Nanobody design against a bacterial DUF4440 domain-containing protein

The target is a DUF4440 domain-containing protein from bacteria.

Target sequence: MKHTEGAEQAILAAAEQLVTAFSHHDREAYFAAFSADATFIFHNLDRRLTNRAEYEAEWALWETRDGFRVHACRSSDRNLQIAGGVGIFTHSVETQAEFGGEVSTSRERETIVFEKATDGRWLAIHEHLSRAE

Starting nanobody: QGQLVESGGGLVQPGGSLRLSCADAGDGFSKYIMAWYRQAPGKERELVARINRGGSTTYADFVKGRFTISRDNAKSTLYLQMNSLKPEDTAMYYCARRDTKYSRGPIYYWGQGTRVTVSA

Predicted structure:
């Protein structure tokens, strides 16, 4: 009971820190929320990213090539399932992002899977985005 | 997603003009950011011009006022008017649309390209 409640609070705090860093376009804090071996499935890529460094490279490319910047990200409909040492966090996100000087709003559903690292922190090991509507 | 079909390429002398067109057979042309890219042999694909949904434009530095990007949302067609063409403009020209409905980078949809050759 107490251990499950404590893990739930820690995972929800990790998710909030991740979303906050993303919402502020804080690249350093955002990527620090992920395991080095984390994997990613995004709409704009025809393949799964197999580690954090691959996502960092894509992010950097979006910044330089596409003028990418996150202006805001609002999380809602948050749910957490804890099973087998992992936390499966799901939520709806509404993101205001800039590309090439034009700001647009997207609405997506996101799954983030967290695992407790050897140092005790809960890190994201997988992120998957899908369309909300 | 629709198909993008470029046309209007060809062989032209230095100083000449060409008008490229890109027809989008898909739905919702007006909601996309549209762009022209080019790729010369042995080089990476590079941005030529971009036009946002509201008509705001961005040009690569090498264009220097010689090209004009425009769109006709009623005809779902993107254009590139190219004037004062130089041999350095020789490349395959690609129409691209960028879906910005997603929070993680743009989704690029590419045409097959139209060839522009500028030679004396």
């Amino acid at each position: 009971m107490k251990h499950t409640e404590g893990a739930e609070q820690a995972i929800l705090a990790a998710a909030e820190q991740l979303v906050t860093a993303f919402s502020h376009h804080d690249r350093e804090a955002y990527f620090a929320a992920f395991s080095a071996d984390a994997t990613f499935i995004f709409h704009n890529l025809d393949r799964r990213l197999t580690n954090r460094a691959e996502y960092e490279a894509e992010w950097a490319l979006w910044e330089t090539r596409d003028g990418f910047r996150v202006h805001a990200c609002r999380s809602s409909d948050r749910n957490l399932q804890i099973a087998g040492g992992v936390g499966i966090f799901t939520h709806s996100v509404e993101t205001q992002a800039e590309f090439g000087g034009e700001v647009s709003t997207s609405r997506e559903r996101e799954t983030i899977v967290f695992e407790k690292a050897t140092d005790g922190r809960w890190l994201a090991i997988h992120e998957h985005l899908s369309r909300a509507e | 997603q629709g198909q993008l079909v470029e046309s209007g390429g060809g062989l032209v002398q230095p100083g000449g003009s060409l008008r490229l067109s890109c027809a989008d057979a898909g739905d919702g042309f007006s909601k996309y950011i549209m762009a022209w890219y080019r790729q010369a042999p042995g080089k990476e694909r590079e941005l030529v011009a971009r036009i946002n949904r509201g008509g705001s434009t961005t040009y690569a530095d090498f264009v220097k006022g010689r090209f004009t990007i425009s769109r006709d949302n009623a005809k779902s067609t993107l254009y590139l008017q190219m004037n004062s063409l130089k041999p350095e403009d020789t490349a395959m020209y690609y129409c691209a649309r960028r879906d910005t409905k997603y929070s993680r980078g743009p989704i690029y949809y590419w045409g097959q390209g139209t060839r522009v050759t500028v030679s004396a």

All structures, and every verdict on whether a change helps, harms or preserves binding, are computed rather than measured.

Step 1 makes R104N in the binder's CDR3, and the result is inferior by the score. Arg104 lies against the target's Phe22, Phe42, Trp62 and Leu129, hydrogen-bonds to its Tyr30 and Tyr55, and forms salt bridges with its Glu110 and Glu127. The variant cannot be placed reliably, probably because asparagine lacks the reach and charge for this pocket. The starting design remains the template, the best design so far and the basis for the next change.

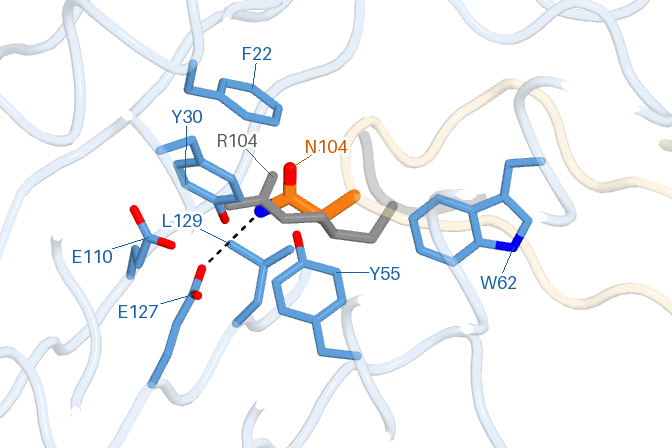
R104N, with the old side chain gray, the new one orange, and target residues including Phe22, Trp62, Glu110 and Glu127 blue. Only one of the repeated predictions is pictured each time, with dashes for its possible hydrogen bonds; the text counts only contacts that most of the models share.

Step 2, T100V in CDR3, is superior by the score and becomes the template. Like threonine, Val100 rests against target Phe99, and it adds a backbone hydrogen bond to target Ser104. A methyl in place of the hydroxyl plausibly suits the aromatic neighbour. Binder Lys101 also no longer sits close to the like charge of target Arg131.

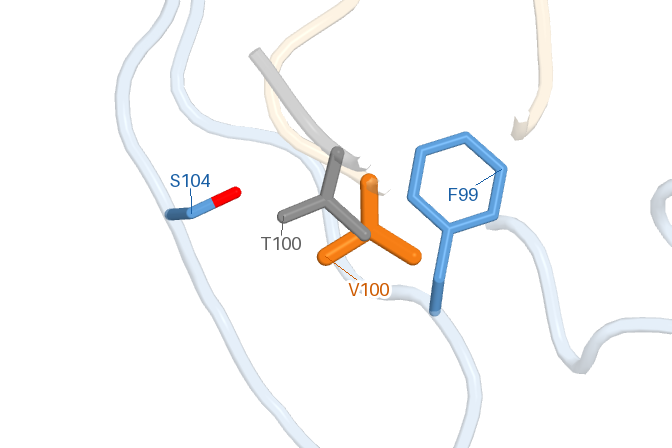
T100V beside target Phe99 and Ser104.

Step 3 combines K101G+R104K and is far inferior by the score. In the template, Lys101 only grazes target Ser106, whereas Arg104 fills the pocket and pairs with both glutamates. That makes the pocket change the likelier cause, but the variant has no dependable model and the two effects cannot be separated.

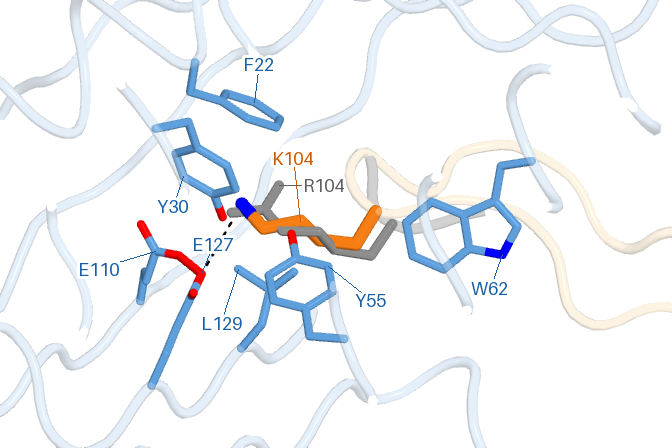
R104K among target Phe22, Trp62, Glu110 and Glu127.

In step 4, R50K+Y102W is about level by the score, so the template stays. In CDR2, Arg50 lies against target Gly100, while Lys50 hydrogen-bonds to that residue's backbone. In CDR3, Trp102 keeps tyrosine's contacts with target His43 and Arg131 and spreads onto Ser106, Glu108 and Glu133, but gives up the hydrogen bond to Arg131. Binder Val100 loses its backbone bond too, so gains and losses may cancel.

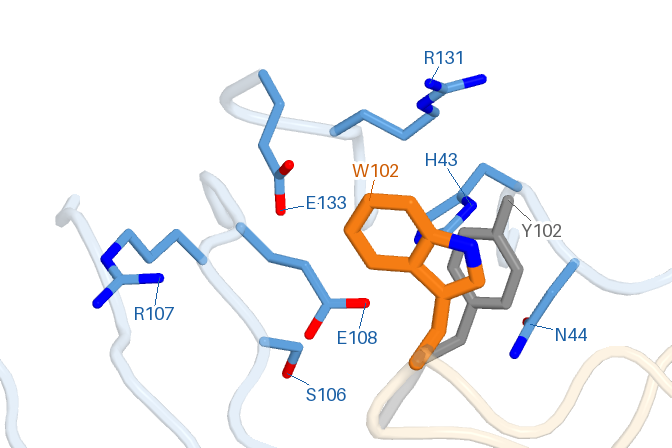
Y102W with target His43, Ser106, Glu108, Arg131 and Glu133.

Step 5 introduces K101G+P106G+Y108H, all in CDR3, and proves superior by the score. Gly101 gains a backbone hydrogen bond to target Ser104. Gly106 exchanges proline's packing against target Asp66 and Phe99 for a backbone bond to Asp66. His108 settles against target Asn44, whereas tyrosine bonds to target Arg65 and Asp66. Nearby, binder Tyr102 gains hydrogen bonds to target His43 and Asn44, although binder Val100 loses its contacts. The glycines may let the loop reseat itself, but no change can be credited alone. All three enter the template.

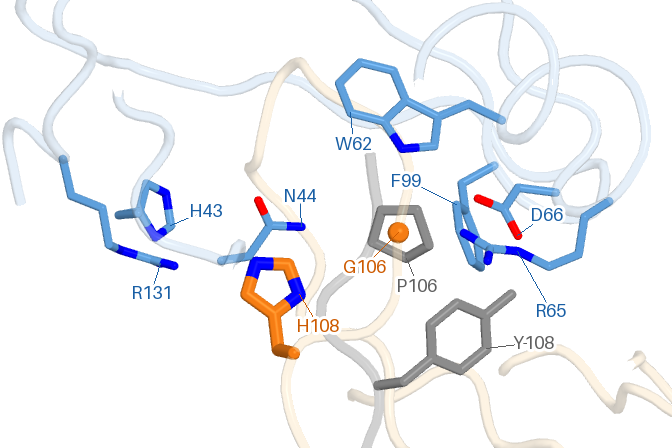
P106G+Y108H with target Asn44, Arg65, Asp66 and Phe99.

With S103K in step 6, the design is far inferior by the score. Binder Ser103 fits against target Thr95 and hydrogen-bonds to target Glu108 through both backbone and side chain. Lysine might seem a good partner for that glutamate, yet no convincing complex emerges, which suggests too little room for a long side chain.

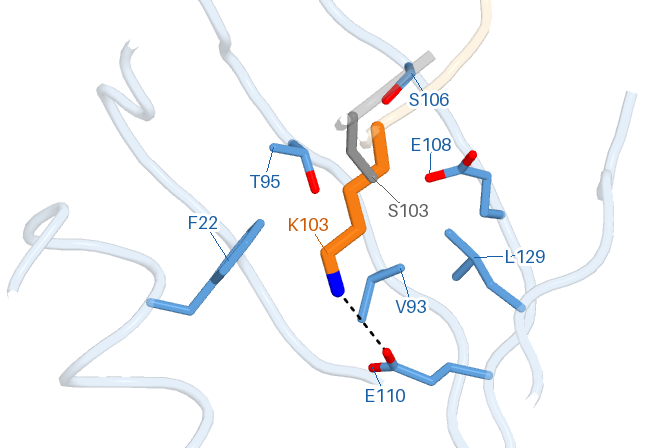
S103K near target Phe22, Thr95, Glu108 and Glu110.

Step 7, R104K+I107L, comes out inferior by the score. Lys104 keeps the pocket's hydrophobic contacts and hydrogen-bonds to target Tyr30 and Tyr55, but pairs only with Glu127, letting go of Glu110. Leu107 leans on target Phe99, which isoleucine only brushes, and binder Tyr102 loses its bond to the backbone of target His43. The lost polar contacts may outweigh the added packing.

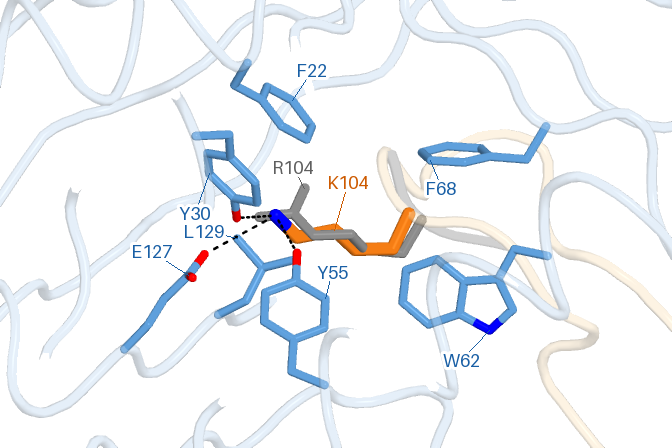
R104K with target Tyr30, Tyr55, Trp62 and Glu127.

Step 8 tries R53D+R104N, which is far inferior by the score and yields no trustworthy arrangement. In the template, Arg53 of CDR2 forms a salt bridge with target Glu102, so aspartate would bring like charges together. Asn104 again removes the pocket's positive charge. Both changes probably contribute.

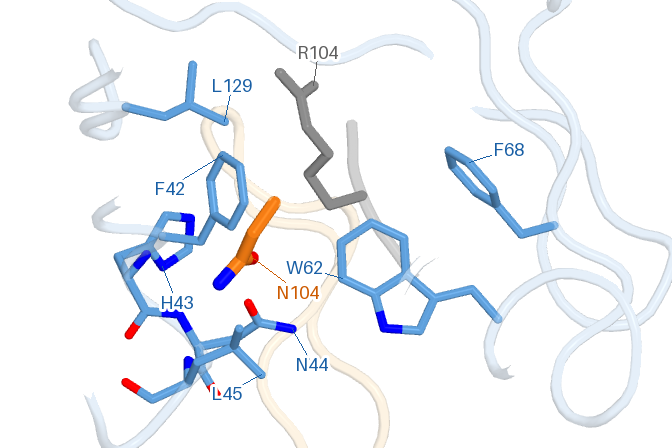
R104N, with the variant laid onto the earlier design's pose, near target Phe42, Asn44, Trp62 and Leu129.

In step 9, R104K+G106P is far inferior by the score, and the binder's placement is uncertain. The template's Gly106 makes a backbone hydrogen bond to target Asp66. Proline stiffens the backbone and has no amide hydrogen, which may hinder the loop in fitting lysine into the pocket. The starting design does accommodate Pro106, so any penalty seems to depend on its neighbours.

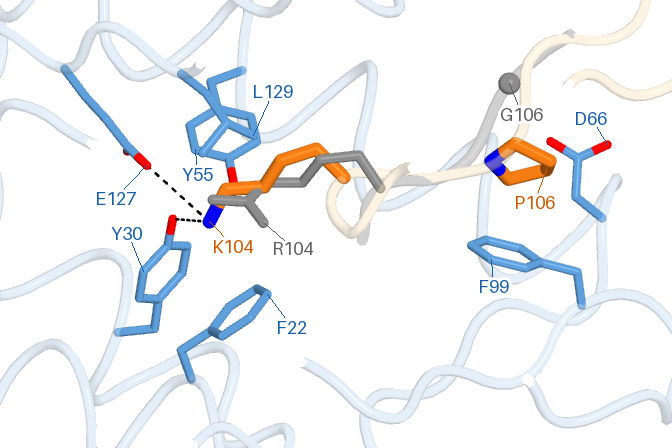
R104K+G106P with target Phe22, Tyr55, Asp66, Phe99 and Glu127.

Step 10 makes R98I at the base of CDR3, giving a design inferior by the score. Either side chain packs against target Phe99, so the differences lie elsewhere. Binder Ile33 and Val100 gain packing and Arg104 gains a backbone bond, but Gly101 loses its hydrogen bond to target Ser104, and Tyr102 loses those to target His43 and Asn44. These losses may account for the decline.

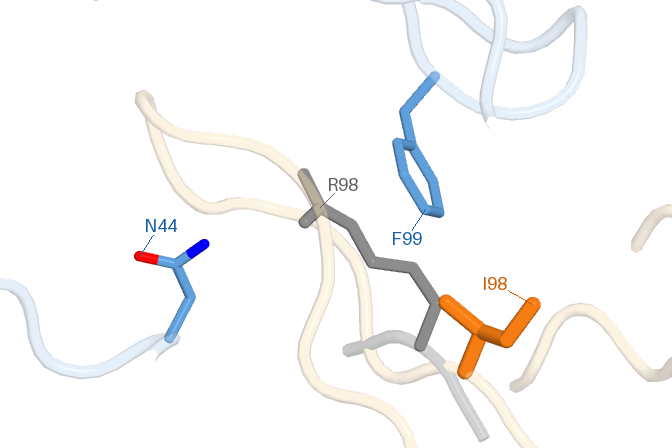
R98I beside target Asn44 and Phe99.

Step 11 pairs R98I+R104K and is superior by the score. Ile98 stays against target Phe99. Lys104 keeps arginine's hydrophobic contacts and, unlike in step 7, the salt bridges to both target Glu110 and Glu127, while adding a backbone bond to target Asn44. Binder Val100 gains packing with target Phe99, binder Ser103 with target Phe22, and binder Arg50 moves its hydrogen bond from the backbone of target Arg65 to that of Gly100. Since R98I alone and the earlier lysine variants are inferior, the two changes seem to depend on each other, perhaps through the seating of the loop. Both join the template.

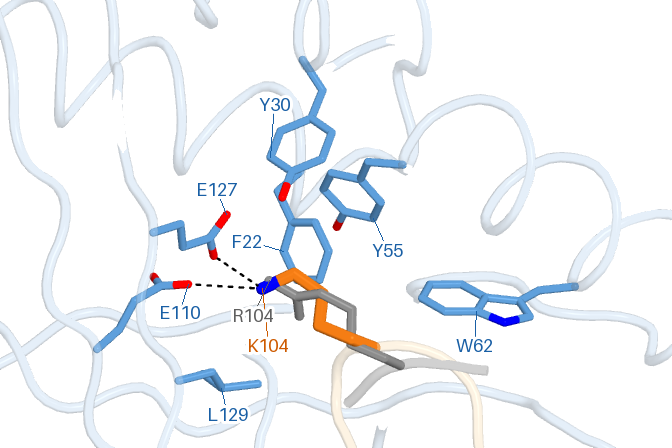
R104K surrounded by target Phe22, Tyr55, Trp62, Glu110 and Glu127.

Step 12, G101H+S103G+G105I, is far inferior by the score, with no credible complex to inspect. In the template, Gly101 bonds to target Ser104, Ser103 bonds to target Ser106 and Glu108, and Gly105 skims target Trp62, Phe68 and Phe99. Removing the serine hydroxyl or crowding either glycine site could each disturb the loop.

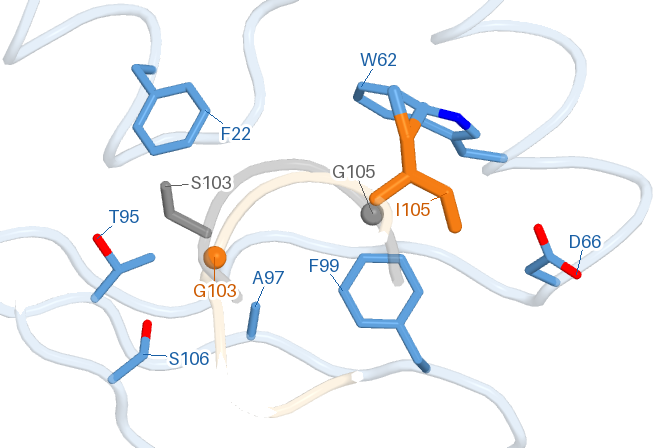
S103G+G105I with target Phe22, Trp62, Thr95 and Phe99.

G101R on its own, in step 13, is inferior by the score. Glycine's backbone bond to target Ser104 disappears, and the new arginine lies close to target Arg131, much as Lys101 does in the starting design. Charge repulsion is a likely cause, though contacts also shift elsewhere, with binder Tyr37 losing its hydrogen bond to target Asp66.

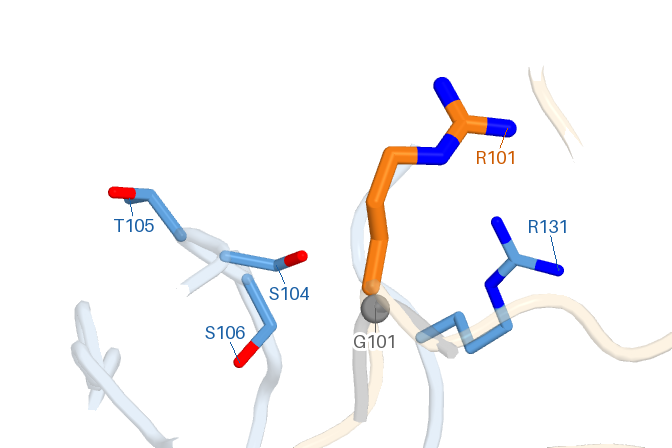
G101R near target Ser104, Ser106 and Arg131.

Step 14 brings S56K+I107L, which is superior by the score and becomes the template. Position 56 in CDR2 has no lasting contact with the target as either serine or lysine. Ile107 rests against target Asn44, while Leu107 makes only glancing contact with it and with target Phe99. The contacts do not explain this gain.

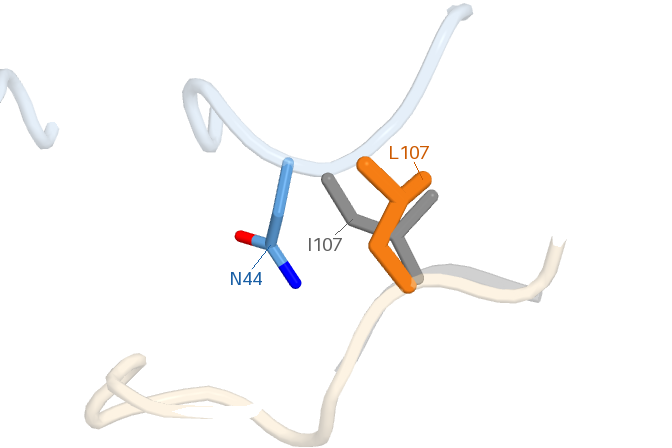
I107L beside target Asn44.

In step 15, I33Q+Y102W+G106A is inferior by the score. In CDR1, Gln33 keeps isoleucine's contact with target Gly100 and adds hydrogen bonds to target Glu102 and the Phe99 backbone. Trp102 extends onto target Glu108 and Arg131. Ala106 trades glycine's backbone bond to target Asn44 for one to Arg65 and packs against Asp66 and Phe99. Meanwhile binder Tyr37, Arg50 and Ile98 lose interactions with target Asp66, Gly100 and Phe99, respectively, so the new contacts may displace more useful ones.

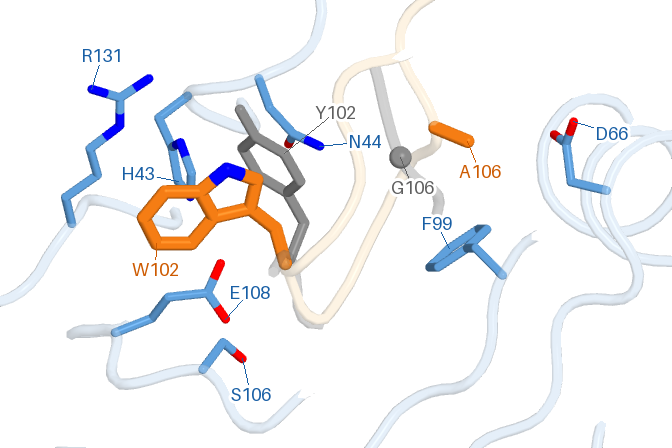
Y102W+G106A with target His43, Asn44, Asp66, Phe99, Glu108 and Arg131.

Step 16 makes I33Y+R50K+H108G, and by the score it is far inferior. Tyr33 keeps isoleucine's packing and adds a hydrogen bond to target Glu102, but Lys50 lacks arginine's bond to target Gly100. Gly108 gives up histidine's hydrogen bond to target Asp66 and its contact with target Phe99, and binder Tyr37, Ile98 and Gly101 lose contacts too. Removing the histidine is a plausible main cause, though it is not tested alone.

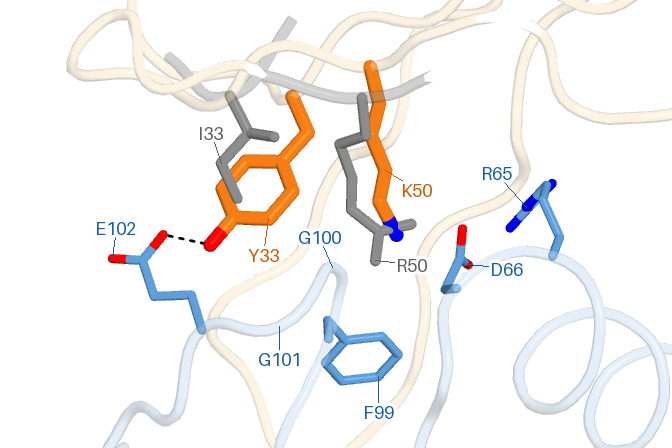
R50K+I33Y with target Asp66, Phe99, Gly100 and Glu102.

The best design is the template from step 14, far superior to the start by the score and with a confidently predicted interface. It carries S56K+R98I+T100V+K101G+R104K+P106G+I107L+Y108H.

Final sequence: QGQLVESGGGLVQPGGSLRLSCADAGDGFSKYIMAWYRQAPGKERELVARINRGGKTTYADFVKGRFTISRDNAKSTLYLQMNSLKPEDTAMYYCARIDVGYSKGGLHYWGQGTRVTVSA

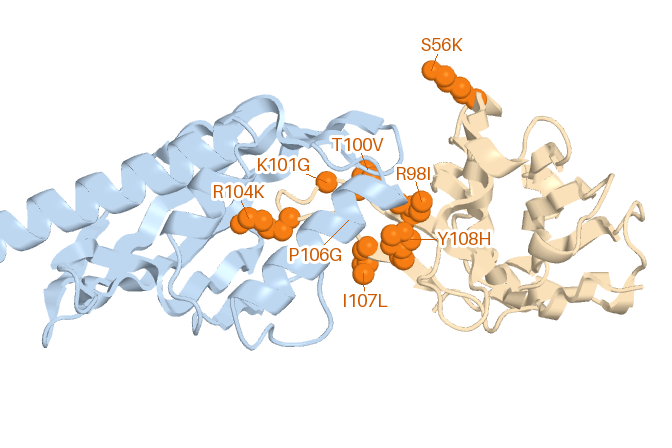
The whole final complex, with the target pale blue, the binder pale orange, and side chains that differ from the start as orange spheres.

The predictions favor a binder whose CDR3 places a long, positive side chain at position 104 in the target's aromatic pocket, reaching both Glu110 and Glu127. Arginine does this in several settings, while lysine is favored only alongside Ile98. Next to it they favor a small hydrogen-bonding residue, Ser103, facing target Glu108, and an aromatic ring at 102 against target His43 and Asn44, where tryptophan shows no advantage over tyrosine in the combinations tried. Glycines at binder positions 101 and 106 supply backbone bonds to target Ser104 and Asn44.

Around this core, the favored design covers target Phe99 with hydrophobic Ile98 and Val100 and the ring of His108. Binder His108 and framework Tyr37 hydrogen-bond to target Asp66, and Tyr37 and framework Trp110 lie against target Arg65. Binder Ile33 and Arg50 hold target Gly100, and binder Arg53 offers a positive charge to target Glu102.

The predictions disfavor a short neutral residue at binder position 104, a long one at 103, and a positive charge at 101 near target Arg131. Less certainly, because they appear only in combinations, they also disfavor an acid at 53, bulk at 105 and loss of the side chain at 108. Extra contacts alone do not ensure better predicted binding, and a change that is inferior by itself can be favored with a suitable partner.